Target, a DUF742 domain-containing protein: MVDPGDRKMFAPVFRRQARSPEAEVYAVLGACEVGSTAARLADELVRSGRAIGVRAAVTKRVVELLDDLERVAQVERIPDGRYRVVKTGR

Starting antibody Fv, numbered sequentially along each chain: VH: EVQLVQSGAEVKKPGESLKISCKGSGYNFTLFSIGWVRQMPGKGLEWMGIIALRNGSTRYSPSFQGQVTISADKSITTAYLQWSSLKASDTAMYYCARHFAFGGLPEDLLWGQGTLVTVSS VL: DIVMTQTPLSSPVTLGQPASISCRSSQSLLSISGRIFLSWLQQRPGQPPRLLIYEASNRASGVPDRFSGSGAGTDFTLKISRVEAEDVGVYYCMQLKRLPYTFGGGTKVEIK

Predicted complex (target, then binder):
Amino acid sequence: MVDPGDRKMFAPVFRRQARSPEAEVYAVLGACEVGSTAARLADELVRSGRAIGVRAAVTKRVVELLDDLERVAQVERIPDGRYRVVKTGR
Amino acid sequence: EVQLVQSGAEVKKPGESLKISCKGSGYNFTLFSIGWVRQMPGKGLEWMGIIALRNGSTRYSPSFQGQVTISADKSITTAYLQWSSLKASDTAMYYCARHFAFGGLPEDLLWGQGTLVTVSS
Amino acid sequence: DIVMTQTPLSSPVTLGQPASISCRSSQSLLSISGRIFLSWLQQRPGQPPRLLIYEASNRASGVPDRFSGSGAGTDFTLKISRVEAEDVGVYYCMQLKRLPYTFGGGTKVEIK
Repeated sequence: MVDPGDRKMFAPVFRRQARSPEAEVYAVLGACEVGSTAARLADELVRSGRAIGVRAAVTKRVVELLDDLERVAQVERIPDGRYRVVKTGR
Repeated sequence: EVQLVQSGAEVKKPGESLKISCKGSGYNFTLFSIGWVRQMPGKGLEWMGIIALRNGSTRYSPSFQGQVTISADKSITTAYLQWSSLKASDTAMYYCARHFAFGGLPEDLLWGQGTLVTVSS
Repeated sequence: DIVMTQTPLSSPVTLGQPASISCRSSQSLLSISGRIFLSWLQQRPGQPPRLLIYEASNRASGVPDRFSGSGAGTDFTLKISRVEAEDVGVYYCMQLKRLPYTFGGGTKVEIK
């Protein structure tokens, strides 16, 4: 994962996956039992090779994706600044 | 053809229960969220709540929290709006609307034809 | 909650003349990604609402080009360049930035 081009080092790129960037964020967040911050999700996406970019830029993209998911009720924002996948109780 | 088809008009008495439906067809039902909107006679639109079909998550407008239940059955691609005890003030037209869950594309907003609910003694 | 305030409440218009409808939000509808979560809906008499404009300025499929939307932040405008008989109805702005979604109070467009 670690050979970005010159311009790719300053813009976040989600690597080609079977899922969209929104679905990748949803899946990684769903694995976090107590939820996560956008910054920690960004760190995990970079560490796992799912995203490439400087930390601030990847974090900004993750916030955009989380806002999209929250807008349609797939994730929720917790008062302490974390996000989590909403559990239905099933 | 992509569409939302709602159940037919209902005439009920106060205190009765009711469950109305919104069936989606022509698209991948679980990729979207379904919202419910009330329009009282001669009045504007009021957003009631939403269900995310991927995981069953619901969110309600504060005015409707505890007043109705939103649910879905993915196996028949149908969302529901339900009252346990109707009031005369529940008389209104009820619309379902599809909101895109993936990619956040507002142009995917699609409306059902409406279900008229009349609650009178 | 984001409050949506719409003016005028009623807009009687001579056929073929322009109409202009204003919508103001209590909070910015601009996201950090530059997207604007404001939609305009049209409700003709006896019909369900339909999407007219999304993201403040984009016409939905099948919407004639006499409809245009503009604005950013908190102030938005829907314009009809030449009102036709089929344009009679109530127009709503709707914010989709934050749950709960909210609507403006509506503007009735009618031919005088």

All structures and outcomes here are model predictions, untested by experiment.

## Variant 1

Light K97, in CDR-L3, hydrogen-bonds through its backbone to target R71. What does light K97R do?

Result: Predicted affinity rises, and this becomes the running best. Light R97 forms a salt bridge with target D67, while light L96 takes over the backbone bond. Arginine's longer reach probably suits this acidic part of the helix.

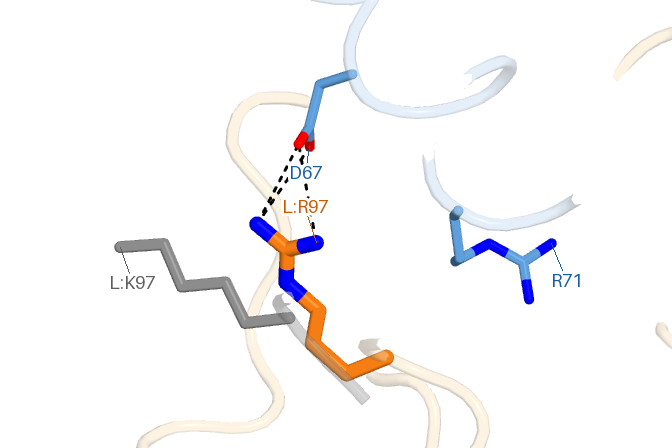
Light K97R beside target D67 and R71, with the old side chain gray, the new one orange and target residues blue. The close-ups each come from a single predicted structure, whose polar contacts are dashed; the description keeps to bonds found in a majority of the models.

## Variant 2

Light L96, in CDR-L3, now bonds through its backbone to target R71. How does light L96W fare?

Result: Predicted affinity holds about level, so the running best stays. Tryptophan rests against target R71, perhaps making up for the hydrogen bond it loses.

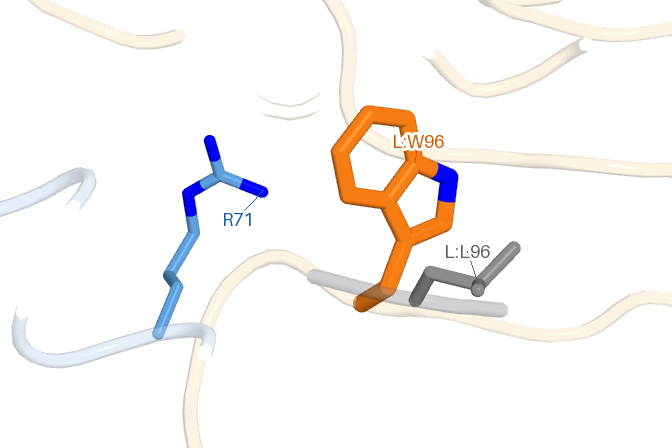
Light L96W beside target R71.

## Variant 3

In CDR-H2, heavy A52 grazes target V72, A73 and Q74, and heavy R54 lies against target Y26 and Q74. Light S33, in CDR-L1, contacts target E64. What follows from heavy A52Y + heavy R54K + light S33V?

Result: By the model, binding is far less likely, and the changes are dropped. No reliable pose emerges to explain why, though tyrosine may crowd alanine's space.

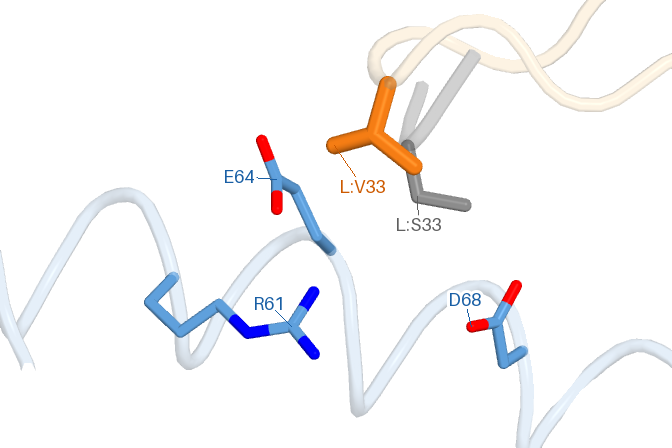
Light S33V, overlaid on the earlier pose, near target R61, E64 and D68.

## Variant 4

Light I32, in CDR-L1, sits against target V63, E64 and D67. What happens with light I32K?

Result: The model finds binding more likely, and the change is kept. Lysine leaves target V63, retains the other contacts and adds a backbone bond to target D67. Light S33 now hydrogen-bonds to target D68. Positive charge plausibly suits this acidic patch, despite target R77 nearby.

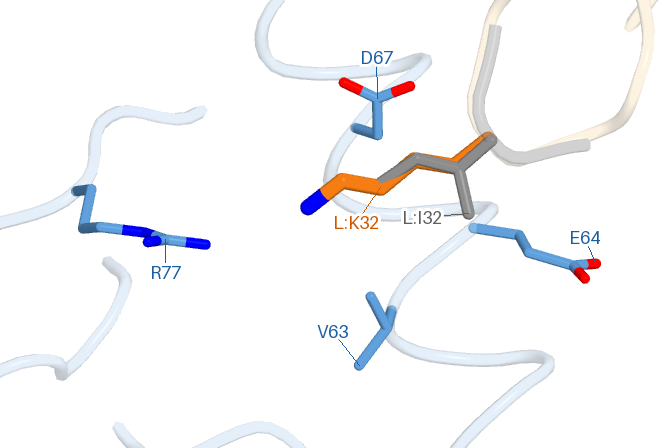
Light I32K with target V63, E64, D67 and R77.

## Variant 5

Heavy S57, in CDR-H2, touches target V86. How does heavy S57L compare?

Result: Predicted affinity falls, so serine stays. Leucine contacts both target A73 and V86, so lost packing is no explanation. A small, polar residue may fit better beside these loops.

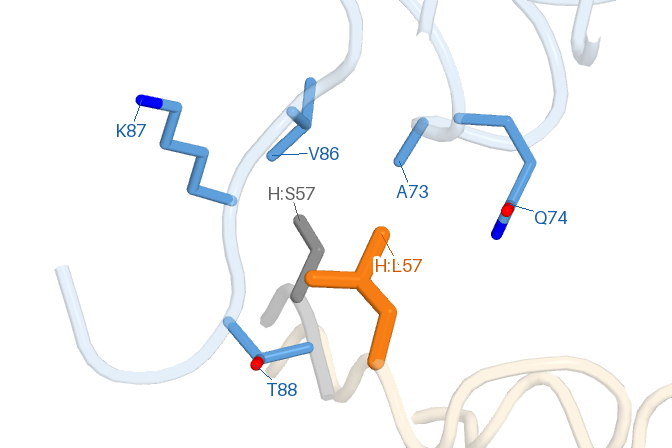
Heavy S57L near target A73, Q74 and V86.

## Variant 6

Heavy G56, in CDR-H2, skims target T88. In CDR-L3, light L99 contacts target A73, and light Y101 hydrogen-bonds to the target R71 backbone. What comes of heavy G56H + light L99A + light Y101D?

Result: Predicted affinity falls steeply, and the running best stands. The model cannot place the antibody reliably. Shrinking both CDR-L3 side chains may remove an anchor, but this variant cannot separate the causes.

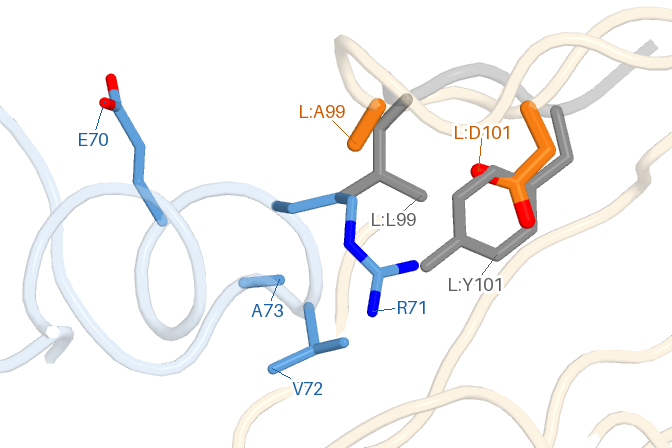
Light L99A + light Y101D with target E70, R71, V72 and A73.

## Variant 7

Light F37, in CDR-L1, rests on target R71. Light L96 bonds to that arginine, and light R97 pairs with target D67. What does light F37I + light L96F + light R97Y do?

Result: The variant is less likely to bind, by the model, and is set aside. Light I37 still contacts target R71, and the backbone bond passes to light Y97. The salt bridge to target D67 disappears, as does one between heavy E107 and target R71, which may explain the decline.

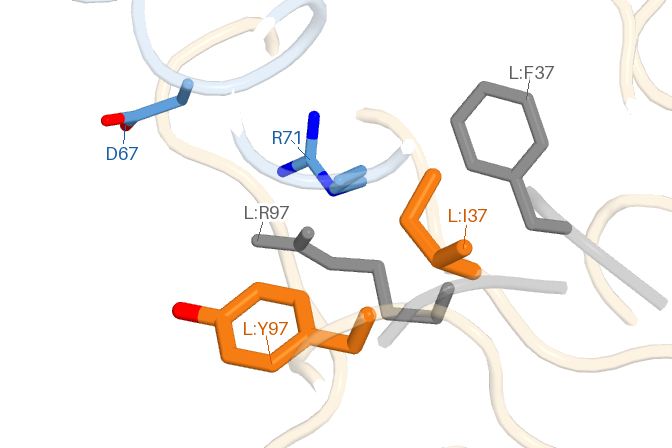
Light R97Y + light F37I beside target D67 and R71.

## Variant 8

Heavy R54 contacts target Y26 and Q74, heavy F100 in CDR-H3 meets target V72, and light F37 lies against target R71. How does heavy R54I + heavy F100S + light F37M fare?

Result: Predicted affinity rises, and all three changes carry forward. Heavy I54 keeps target Y26, heavy S100 only brushes target V72, and light M37 keeps target R71. Heavy L31 gains target E22, A23 and Y26, while heavy F102 loses target A23, Y26 and L69. This repacking may help, though no single change can be credited.

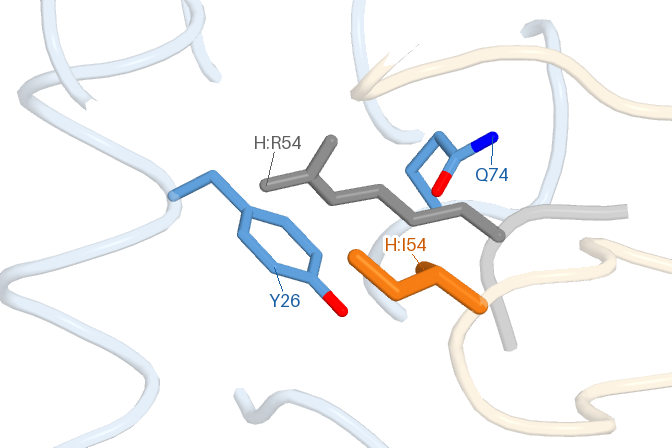
Heavy R54I with target Y26 and Q74.

## Variant 9

Heavy S33, in CDR-H1, hydrogen-bonds to target Q74 and the target V72 backbone. Heavy S57 bonds to the target A73 backbone, and light M37 contacts target R71. What happens with heavy S33L + heavy S57I + light M37D?

Result: A large fall in predicted affinity leaves the running best unchanged. Heavy L33 and I57 touch the target without the serines' hydrogen bonds, and light D37 makes no lasting contact. Losing those bonds and methionine's packing probably both matter.

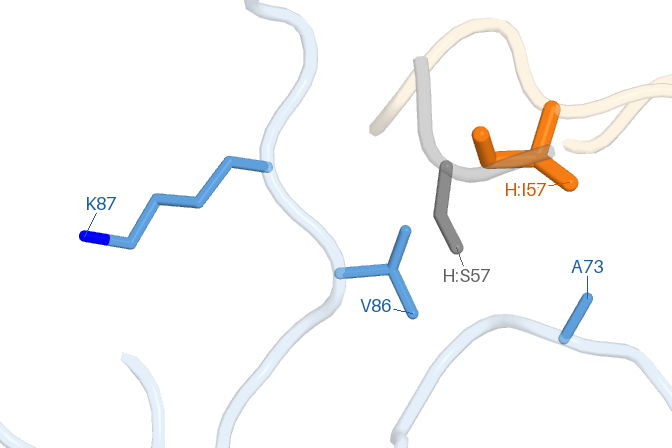
Heavy S57I near target A73, V86 and K87.

## Variant 10

Heavy L31, in CDR-H1, contacts target E22, A23, Y26 and Q74. Heavy R59, in CDR-H2, grazes target A73, V75 and E76, and light Y101 bonds to the target R71 backbone. What follows from heavy L31F + heavy R59K + light Y101V?

Result: The model rates binding much less likely, so nothing is kept. Heavy F31 loses target E22, and neither heavy K59 nor light V101 holds a contact. Heavy F32 and S33 lose their bonds to target Q74, although heavy F31 gains one. Disrupted hydrogen bonding is a plausible cause.

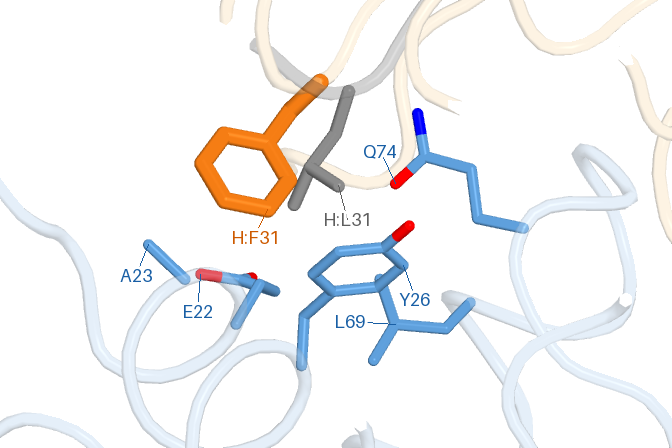
Heavy L31F with target E22, A23, Y26, L69 and Q74.

## Variant 11

Heavy G56 skims target T88, heavy F102 in CDR-H3 contacts target S20 and E22, and light L99 rests on target R71 and A73. How does heavy G56A + heavy F102Y + light L99Y compare?

Result: Predicted affinity falls sharply, and the variant is discarded. Both heavy positions keep their contacts, and light Y99 hydrogen-bonds to the target backbone from E70 to A73. However, heavy F32 and S33 lose their bonds to target Q74, suggesting that the gain comes at CDR-H1's expense.

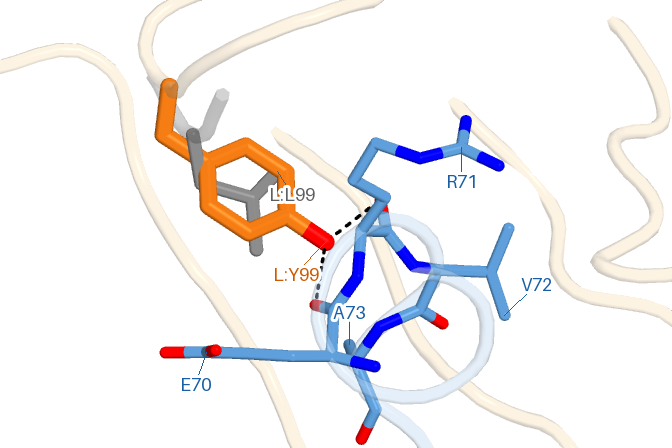
Light L99Y beside target E70, R71, V72 and A73.

## Variant 12

Light S31, in CDR-L1, lightly touches target D67 and D68. What does light S31Y do?

Result: Binding becomes far less likely by the model, so serine stays. There is no dependable pose to inspect, but a large ring may not fit so near the helix.

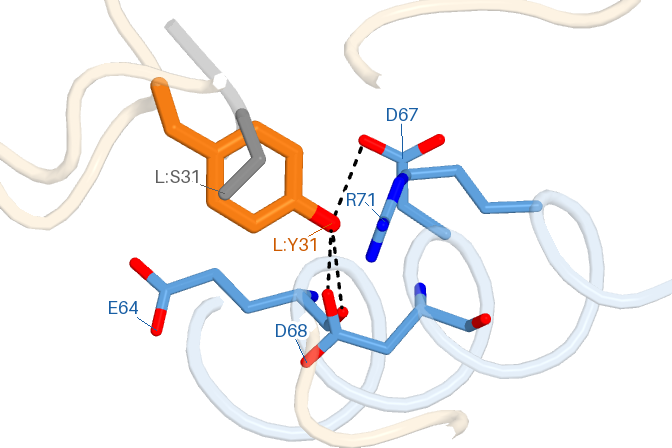
Light S31Y near target E64, D67, D68 and R71.

## Variant 13

Heavy F32, in CDR-H1, bonds through its backbone to target Q74. What comes of heavy F32Y?

Result: Predicted affinity falls, and phenylalanine is retained. Tyrosine makes no stable contact, and heavy L31 loses target E22, A23 and Y26. The added hydroxyl may shift the loop.

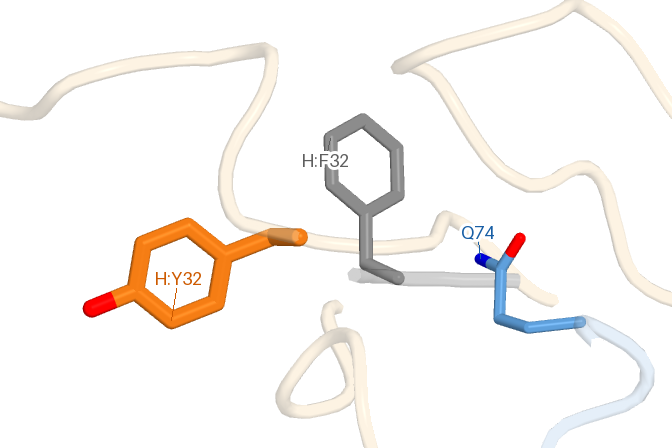
Heavy F32Y beside target Q74.

## Variant 14

Heavy H99, in CDR-H3, just brushes target V72. How does heavy H99Y fare?

Result: The model finds binding less likely, and histidine stays. Tyrosine also only grazes target V72. Heavy I54 gains contact with target Q74, but heavy S33 loses its bond there, suggesting an indirect cost of the larger ring.

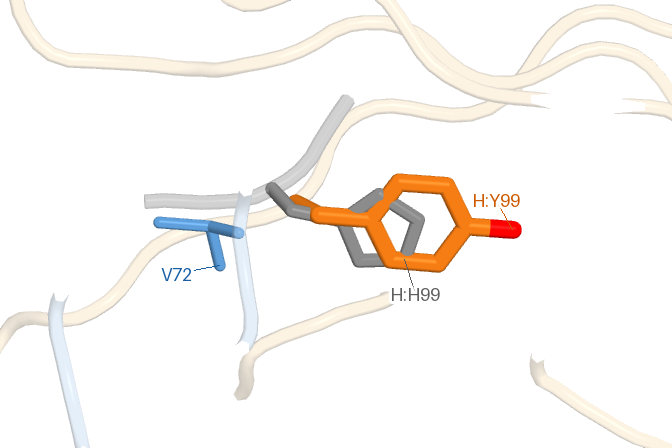
Heavy H99Y beside target V72.

## Variant 15

Light Y101 hydrogen-bonds to the target R71 backbone. What happens with light Y101D alone?

Result: Predicted affinity falls a long way, and the change is rejected. The model settles on no trustworthy pose. Aspartate, like the valine tried earlier, lacks tyrosine's reach and hydroxyl, so it probably cannot supply this bond.

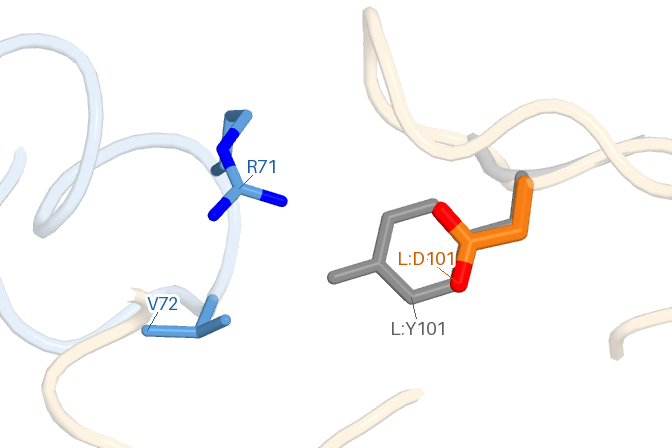
Light Y101D, overlaid on the earlier pose, near target R71 and V72.

## The overall best

Variant 8 is the overall best, carrying heavy R54I + heavy F100S + light I32K + light F37M + light K97R. Its predicted affinity is far above the start's, and its interface is modelled with moderate confidence.

Final design: VH: EVQLVQSGAEVKKPGESLKISCKGSGYNFTLFSIGWVRQMPGKGLEWMGIIALINGSTRYSPSFQGQVTISADKSITTAYLQWSSLKASDTAMYYCARHSAFGGLPEDLLWGQGTLVTVSS VL: DIVMTQTPLSSPVTLGQPASISCRSSQSLLSKSGRIMLSWLQQRPGQPPRLLIYEASNRASGVPDRFSGSGAGTDFTLKISRVEAEDVGVYYCMQLRRLPYTFGGGTKVEIK

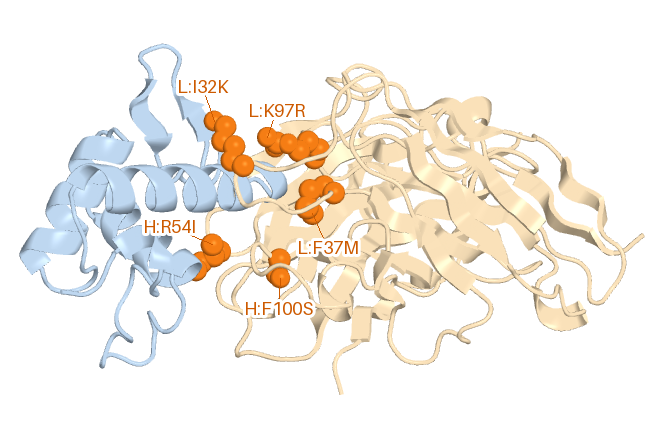
The final complex, with the target pale blue, the binder pale orange and side chains that differ from the start as orange spheres.

## What this target wants

The predictions favor positive side chains facing target E64, D67 and D68. Light K32 and R97 each help as single changes, and light R35 also forms a salt bridge there. Around target R71, they favor light Y101 for its hydrogen bond to the backbone, with nonpolar packing from light M37 and L99.

On the heavy chain, the favored arrangement puts hydrophobic L31 and I54 against target Y26. Small, polar heavy S33, N55 and S57, together with the heavy F32 backbone, hydrogen-bond along target V72 to Q74.

The predictions disfavor replacing light Y101 with a short side chain, placing a bulky hydrophobic residue at heavy 57, or introducing tyrosine at light 31, heavy 32 or heavy 99. New contacts alone do not ensure higher predicted affinity, particularly when CDR-H1 loses its bonds to target Q74.